# Nanobody design against a MaoC family dehydratase

This site on a MaoC family dehydratase from the Telluria group poses a mixed chemical problem. Its loops expose prolines and leucines that invite nonpolar cover, but backbone groups and charged side chains beside them need water or polar partners. All structures and binding effects here are computed predictions, not measurements.

Target: MISTDHVARVQARVGERLWLSDWVCIEQSRIDGFAAATGDHYWLHTDPERARRESPLGSTIAHGFLTMSMLAPSCLHALLDVLGADEVLNYGVENLRFLAPVLSGARVRSSIVLRSAVAKPGERVLVGLDCSVEIEGQQRPALVGQSLMLIHFPNQIGVTHAAQAA

Starting nanobody: DVQLQESGGGSVQAGGSLTLSCTASGLTGGFRIMGWYRQAPGKERELIATIIDAGDTTYKDSVQGRFIITRDNTGDNTKSTVTLQMNRLKPEDTAVYYCNTLIYSLELVTWGQGTRVTVSS

Here is the predicted structure of the unmutated complex.
Amino acid sequence: MISTDHVARVQARVGERLWLSDWVCIEQSRIDGFAAATGDHYWLHTDPERARRESPLGSTIAHGFLTMSMLAPSCLHALLDVLGADEVLNYGVENLRFLAPVLSGARVRSSIVLRSAVAKPGERVLVGLDCSVEIEGQQRPALVGQSLMLIHFPNQIGVTHAAQAA
Amino acid sequence: DVQLQESGGGSVQAGGSLTLSCTASGLTGGFRIMGWYRQAPGKERELIATIIDAGDTTYKDSVQGRFIITRDNTGDNTKSTVTLQMNRLKPEDTAVYYCNTLIYSLELVTWGQGTRVTVSS
């Protein structure tokens, strides 16, 4: 198998929504865990009583980067399970915009759309994904951005009796 | 720096109407949430209405159906004006009314100085 065949196969799917995740609840315990992991303990995220009194939203909100981080399992699913990659590396993020706050207790889901595929050295493909995190009950997403992933495909291709590639 | 200015307070008879305005200036763009609060004498300050950039609104039950929050989004990303139309006012609506804003991109909450509303029987 040569990387040119993989690139062409992935390019043929540009514009396809590869994955839409199930809803995930962003509970305060998840927000507090992210605060502990990153050291970002700002009151708007971690102090529900102060947020009730002083935030016009009346509750704490997720860190913007927590909501961005929710994309990771969906991007992995899209690349490993839908496109059939066997290795995935984070390469970059472009044009990330935080569009709406995610209140504590809100449910979100990730939408992953294939934007681009470019051959890279070492039998790898650089894949661009258009990503959004939706908030249940709202038209405006929490965020949008483009994830860049460096992936590799297994050498085995669809031989006559083998399972179909994604 | 973000600055907030409330206006439109005053005295009115029960059953009357007032319109409050809150202008935020010094904004740098980004998603904005604006809220109206009130503090009646001897009471805790309470959030009564919220509007977010998308136009979605929420209201406390005690003002639902009587108060209307709206935003003037004219495309000038350095200013935002929000109004609170208060209808069918009651003496228990007597309070100092404050606006605040959360500028999501800055994680900054800023308060106005307040405007007094008095509703007479």

Initially, binder Ile33, Leu47 and Leu102 surround target Pro56, while binder Tyr37, Thr50 and Asn100 hydrogen-bond to the backbone of target residues 54–56. Binder Phe31 and Tyr104 cover a second patch around target Pro101.

## I52P+A54L+L102I

Under I52P+A54L+L102I, predicted affinity falls below that of the starting design. In CDR3, Ile102 keeps leucine's contacts with target Leu44, Pro56 and Leu57. In CDR2, Leu54 and Asp53 engage target Arg140, while Pro52 finds no lasting partner. These contacts do not explain the loss.

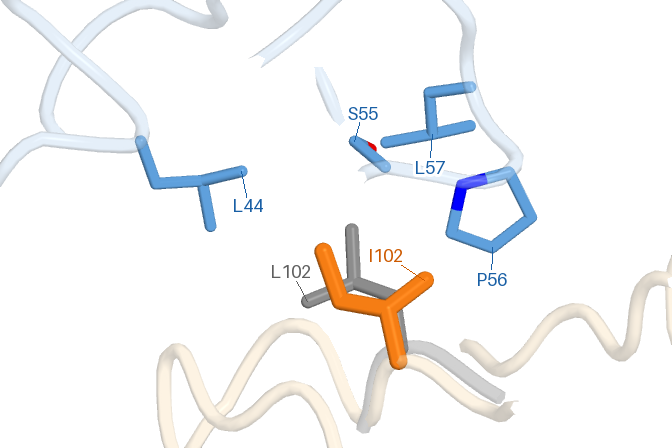
L102I beside target Leu44, Pro56 and Leu57, with the old side chain gray, the new one orange and target residues blue. Throughout, dashed lines are the polar contacts of just the one model drawn; the text follows the consensus of the predictions, so the two can differ.

## G35A+Y104H+V109S

G35A+Y104H+V109S likely disfavors complex formation strongly, and no reliable bound structure emerges. In the starting CDR3, Tyr104 lies against target Ile61, Phe98, Ala100 and Pro101, and Val109 against target Trp43. Smaller, polar replacements may cover these surfaces poorly, while CDR1 Ala35 adds bulk near target Pro56.

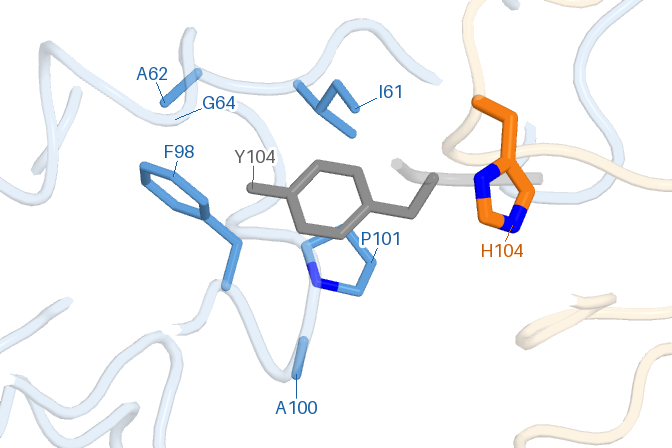
Y104H, overlaid on the earlier pose, near target Ile61, Phe98 and Pro101.

## F31H+L102W+Y104A

The F31H+L102W+Y104A mutant should bind far less tightly than the starting design. Its placement is uncertain. Binder His31 and Ala104 plausibly strip nonpolar cover from target Pro101, and Trp102 may be too large for the space beside target Pro56.

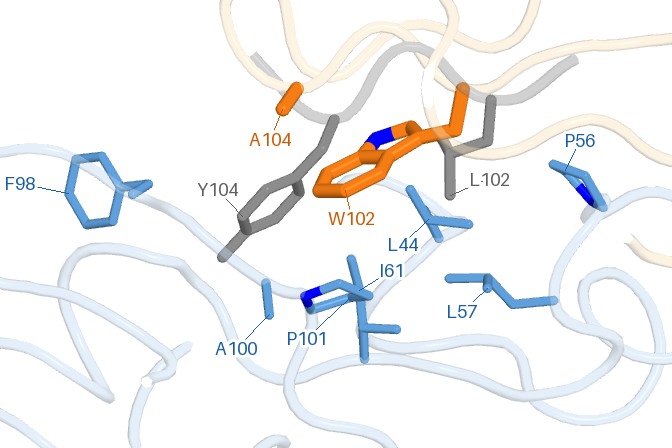
L102W+Y104A with target Leu44, Pro56, Phe98 and Pro101.

## F31Y+N100G+Y104W

Following F31Y+N100G+Y104W, modelled binding is greatly reduced, without a dependable pose. Glycine removes the CDR3 amide that bonds to the backbone of target Glu54. Binder positions 31 and 104 stay aromatic, so rings there do not by themselves appear sufficient.

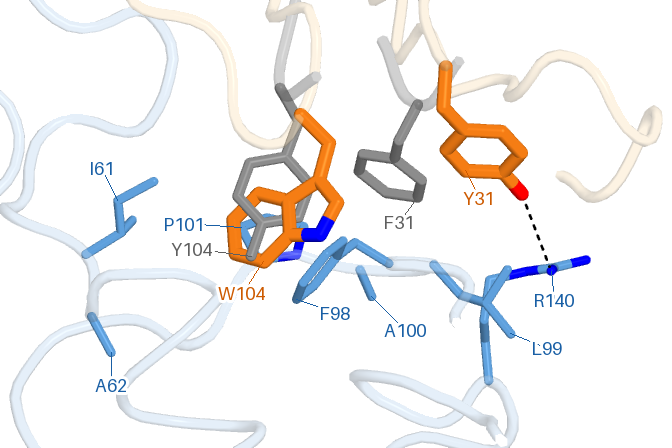
F31Y+Y104W with target Phe98, Leu99, Pro101 and Arg140.

## Y104L+E107F+V109H

Under Y104L+E107F+V109H, computed affinity drops sharply, and the binder cannot be placed reliably. CDR3 gives up its tyrosine, the glutamate that hydrogen-bonds to target His45, and the valine against target Trp43. Any of these could contribute.

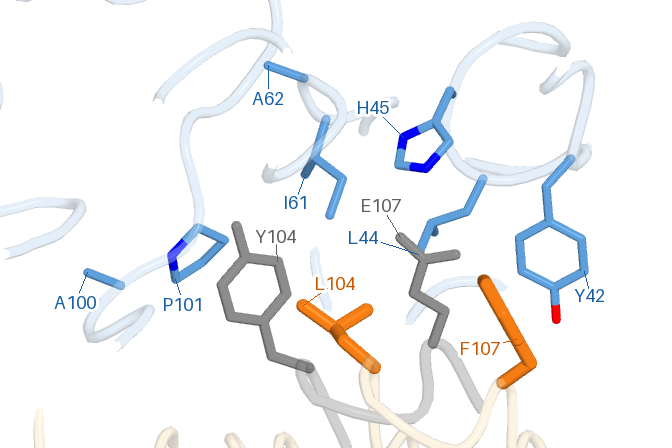
Y104L+E107F with target Tyr42, His45, Ile61 and Pro101.

## T101I+Y104D

T101I+Y104D likely disfavors complex formation. Binder position 101 only grazes target Pro56 before and after, whereas Asp104 trades tyrosine's broad packing for glancing contact with target Ile61 and Phe98. A short carboxylate on a nonpolar patch is the likelier cause.

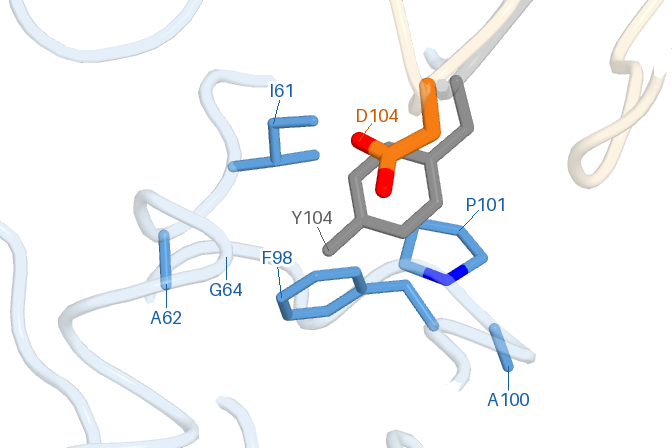
Y104D with target Ile61, Phe98, Ala100 and Pro101.

## N100I+E107W

The N100I+E107W mutant should bind less tightly than the starting design. Binder Ile100 rests on target Ser55 and Pro56 but cannot make asparagine's hydrogen bond. Binder Trp107 meets target Asp40 and Tyr42, abandoning Leu44 and His45. Binder Leu102 and Tyr104 also lose some packing, which new backbone bonds from framework Tyr37 apparently do not repay.

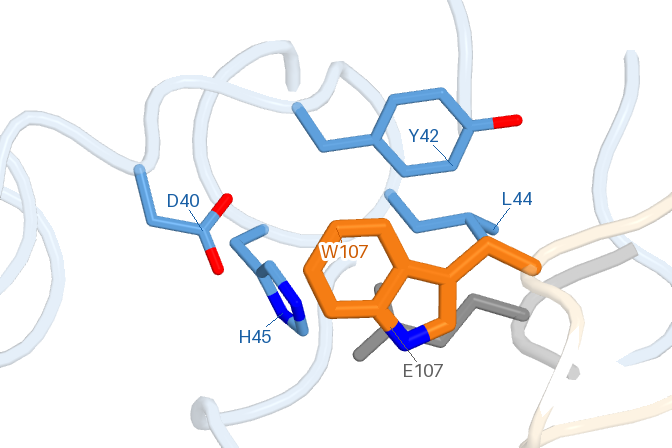
E107W with target Asp40, Tyr42, Leu44 and His45.

## A54E+N100F

Following A54E+N100F, predicted binding is much weaker, and the bound arrangement is unresolved. Binder Ala54 only brushes target Arg140, so suspicion falls on Phe100, which puts a bulky ring where a small amide bonds to the target backbone.

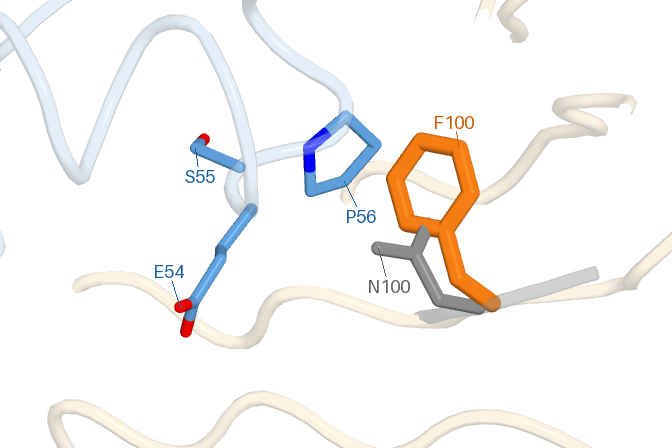
N100F, overlaid on the earlier pose, beside target Glu54, Ser55 and Pro56.

## Y104K+E107D

Under Y104K+E107D, expected affinity falls steeply, with no trustworthy pose. Binder Lys104 brings charge to the nonpolar patch at target Phe98. The shorter Asp107 retains a negative charge at a position close to target Asp40.

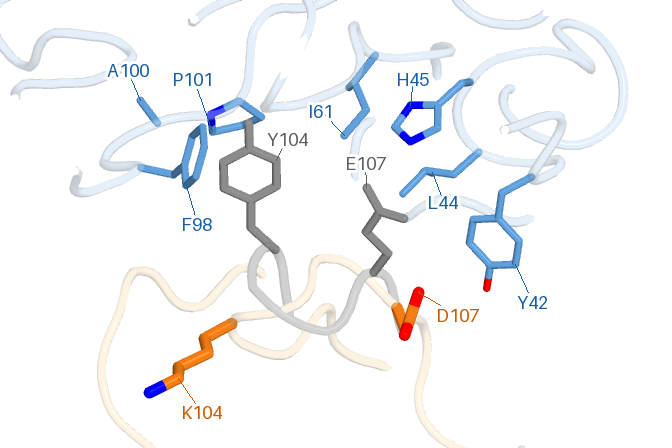
Y104K+E107D with target Tyr42, His45, Phe98 and Pro101.

## F31L+D56N+L108K

F31L+D56N+L108K likely favors complex formation, and this mutant becomes the current lead. In CDR1, Phe31 spans target Leu99, Ala100, Pro101 and Arg140, but Leu31 keeps only Pro101. Meanwhile, binder Ile52 gains packing against target Leu57. Binder positions 56 and 108 have no persistent contacts before or after, though both replacements make the net charge more positive. The source of the gain is unclear.

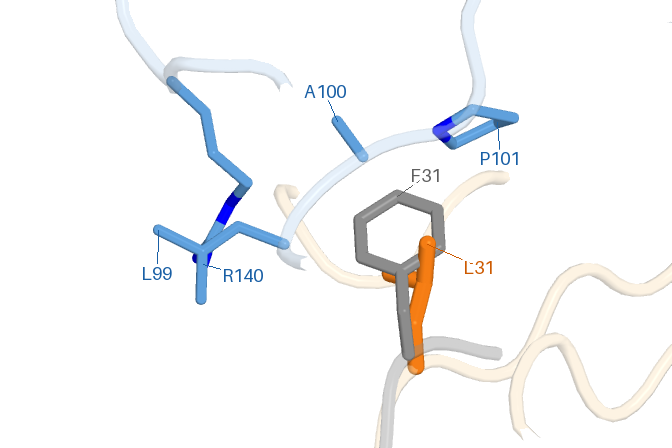
F31L with target Leu99, Ala100, Pro101 and Arg140.

## L106T+E107L

The L106T+E107L mutant should bind more tightly than the current lead, and both replacements are kept. Binder Leu107 loses the hydrogen bond to target His45 but retains the backbone bond to target Tyr42 and packing against Tyr42 and Leu44. Binder Tyr104 adds contact with target Leu99, while position 106 remains unengaged. Leucine may suit this largely nonpolar surface better than an acid, although its effect is not isolated.

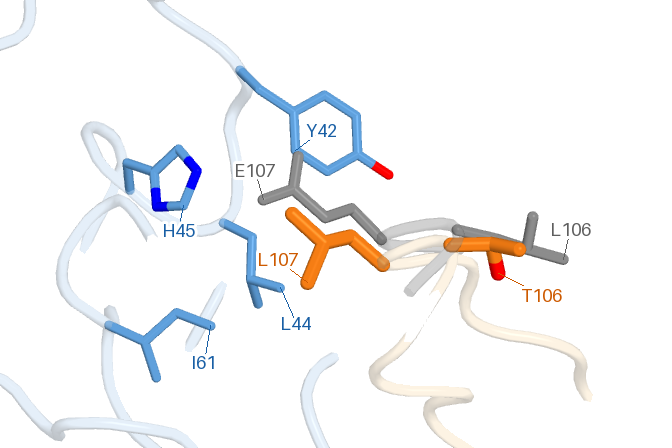
L106T+E107L with target Tyr42, Leu44, His45 and Ile61.

## G35A+I52N+D53I

Following G35A+I52N+D53I, computed binding is greatly reduced. In CDR2, Asn52 loses isoleucine's contact with target Leu57, and Ile53 loses the current lead's salt bridge to target Arg140. Binder Ala35 now presses on target Pro56, and the bond from binder Thr50 to that proline's backbone disappears. The added methyl may displace the target loop, but the replacements cannot be judged separately.

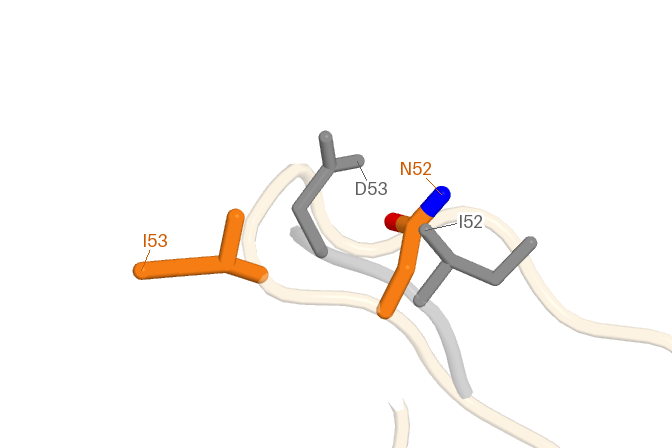
I52N+D53I, with the old binder overlaid on the new pose and no target residue near enough to draw.

## R32T+A54E+T58K

Under R32T+A54E+T58K, predicted affinity rises, making this the current lead. CDR2 Lys58 comes into light contact with target Leu103, while binder positions 32 and 54 remain without stable partners. Framework Tyr37 gains a bond to the backbone of target Arg53 and packs against target Arg53 and Glu54, so the benefit may be indirect. The presence of A54E here supports blaming N100F for their earlier joint loss.

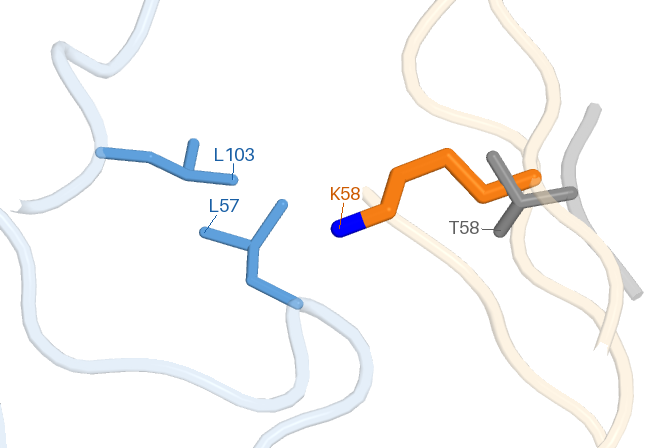
T58K with target Leu57 and Leu103.

## L31T+I33Y+T50A

L31T+I33Y+T50A likely disfavors complex formation. In CDR1, Thr31 loses leucine's marginal contacts, while Tyr33 keeps target Pro56 and Leu57 and adds Pro101. CDR2 Ala50 still touches target Pro56 but cannot bond to its backbone, and binder Tyr37 loses its bond to target Arg53. Extra packing seems not to offset the missing hydrogen bonds.

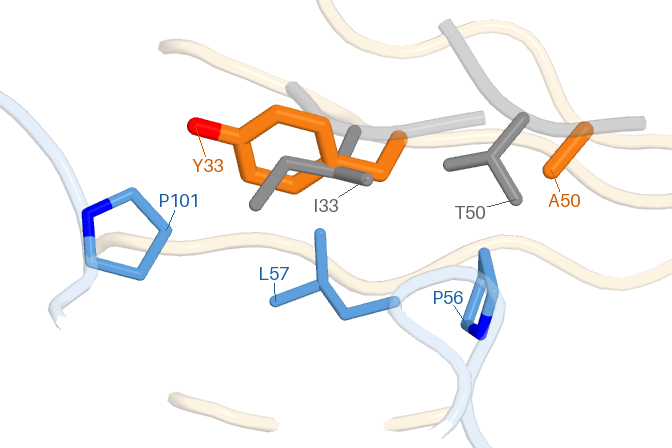
I33Y+T50A with target Pro56, Leu57 and Pro101.

## T50F+N100M+L107D

The T50F+N100M+L107D mutant should bind far less tightly than the current lead. Binder Phe50 and Met100 lie against the target's Pro56 loop but forfeit their predecessors' hydrogen bonds, probably leaving covered backbone groups unsatisfied. Binder Asp107 bonds to target His45 at the price of approaching the like-charged Asp40. Binder Tyr104 also loses its packing and backbone bond at target Ala100.

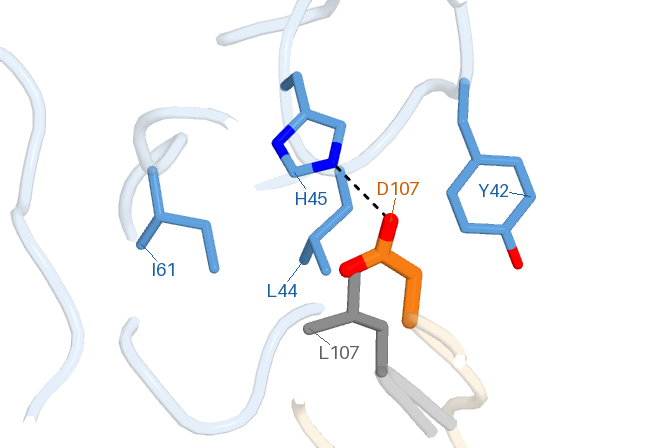
L107D with target Tyr42, Leu44, His45 and Ile61.

## L31F+G35P+Y104S

Following L31F+G35P+Y104S, modelled binding is severely reduced, and no convincing complex emerges. Binder Phe31 restores the starting residue. Ser104 removes the ring covering target Phe98, Ala100 and Pro101, and Pro35 may distort the binder strand facing target Pro56.

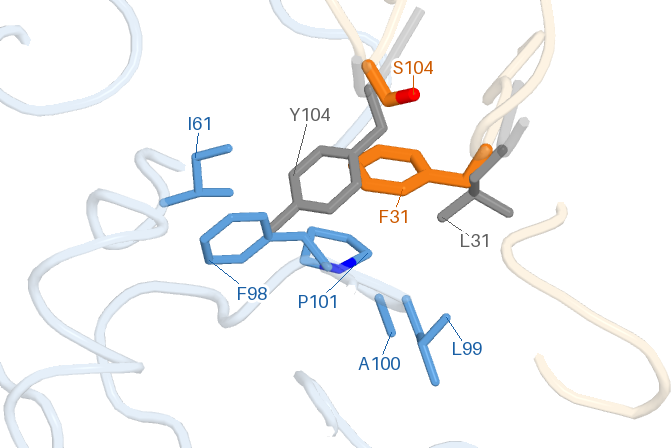
L31F+Y104S with target Phe98, Leu99, Ala100 and Pro101.

## D53G+N56G

Under D53G+N56G, predicted affinity hardly moves, and the current lead stays. CDR2 loses both the Asp53 salt bridge to target Arg140 and the Asn56 hydrogen bond to target Gln138. These links appear dispensable, perhaps because water readily replaces them.

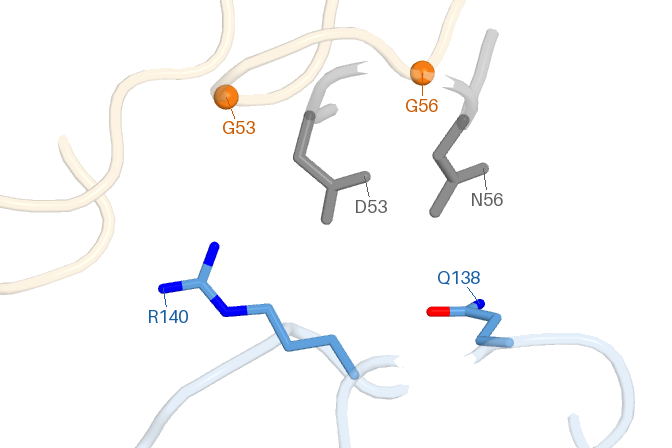
D53G+N56G with target Gln138 and Arg140.

## The resulting design

The best design carries F31L+R32T+A54E+D56N+T58K+L106T+E107L+L108K. It is predicted to bind far better than the starting nanobody, through a confidently modelled interface.

Final nanobody: DVQLQESGGGSVQAGGSLTLSCTASGLTGGLTIMGWYRQAPGKERELIATIIDEGNTKYKDSVQGRFIITRDNTGDNTKSTVTLQMNRLKPEDTAVYYCNTLIYSTLKVTWGQGTRVTVSS

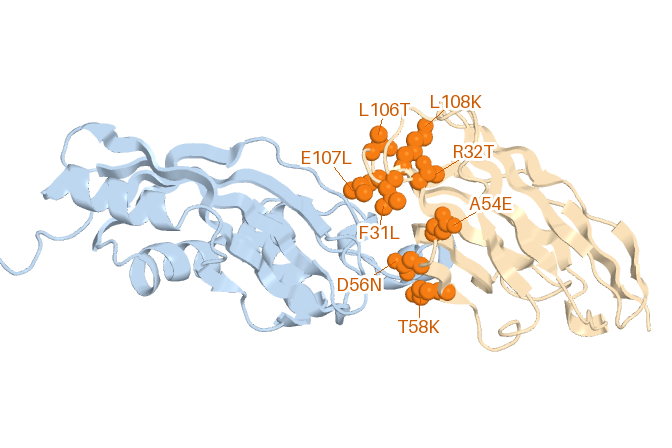
The final complex, with the target pale blue, the binder pale orange and side chains that differ from the start as orange spheres.

## What this target wants

The predictions favor nonpolar cover for target Pro56 and Leu57, supplied by binder Ile33, Leu47, Ile52 and Leu102, together with hydrogen bonds to the nearby backbone from binder Tyr37, Thr50 and Asn100. In CDR3, they favor Tyr104 over the target's Phe98–Pro101 patch, Leu107 against target Tyr42 and Leu44, and Val109 against target Trp43. Polar links to target Gln138 and Arg140 seem optional.

Every mutant replacing binder Gly35, Thr50, Asn100 or Tyr104 fares worse, though always alongside other replacements. On the binder, the predictions therefore argue against enlarging position 35, trading the hydrogen bonds at 50 and 100 for nonpolar contact, replacing the tyrosine at 104, or putting an acid or a large ring at 107.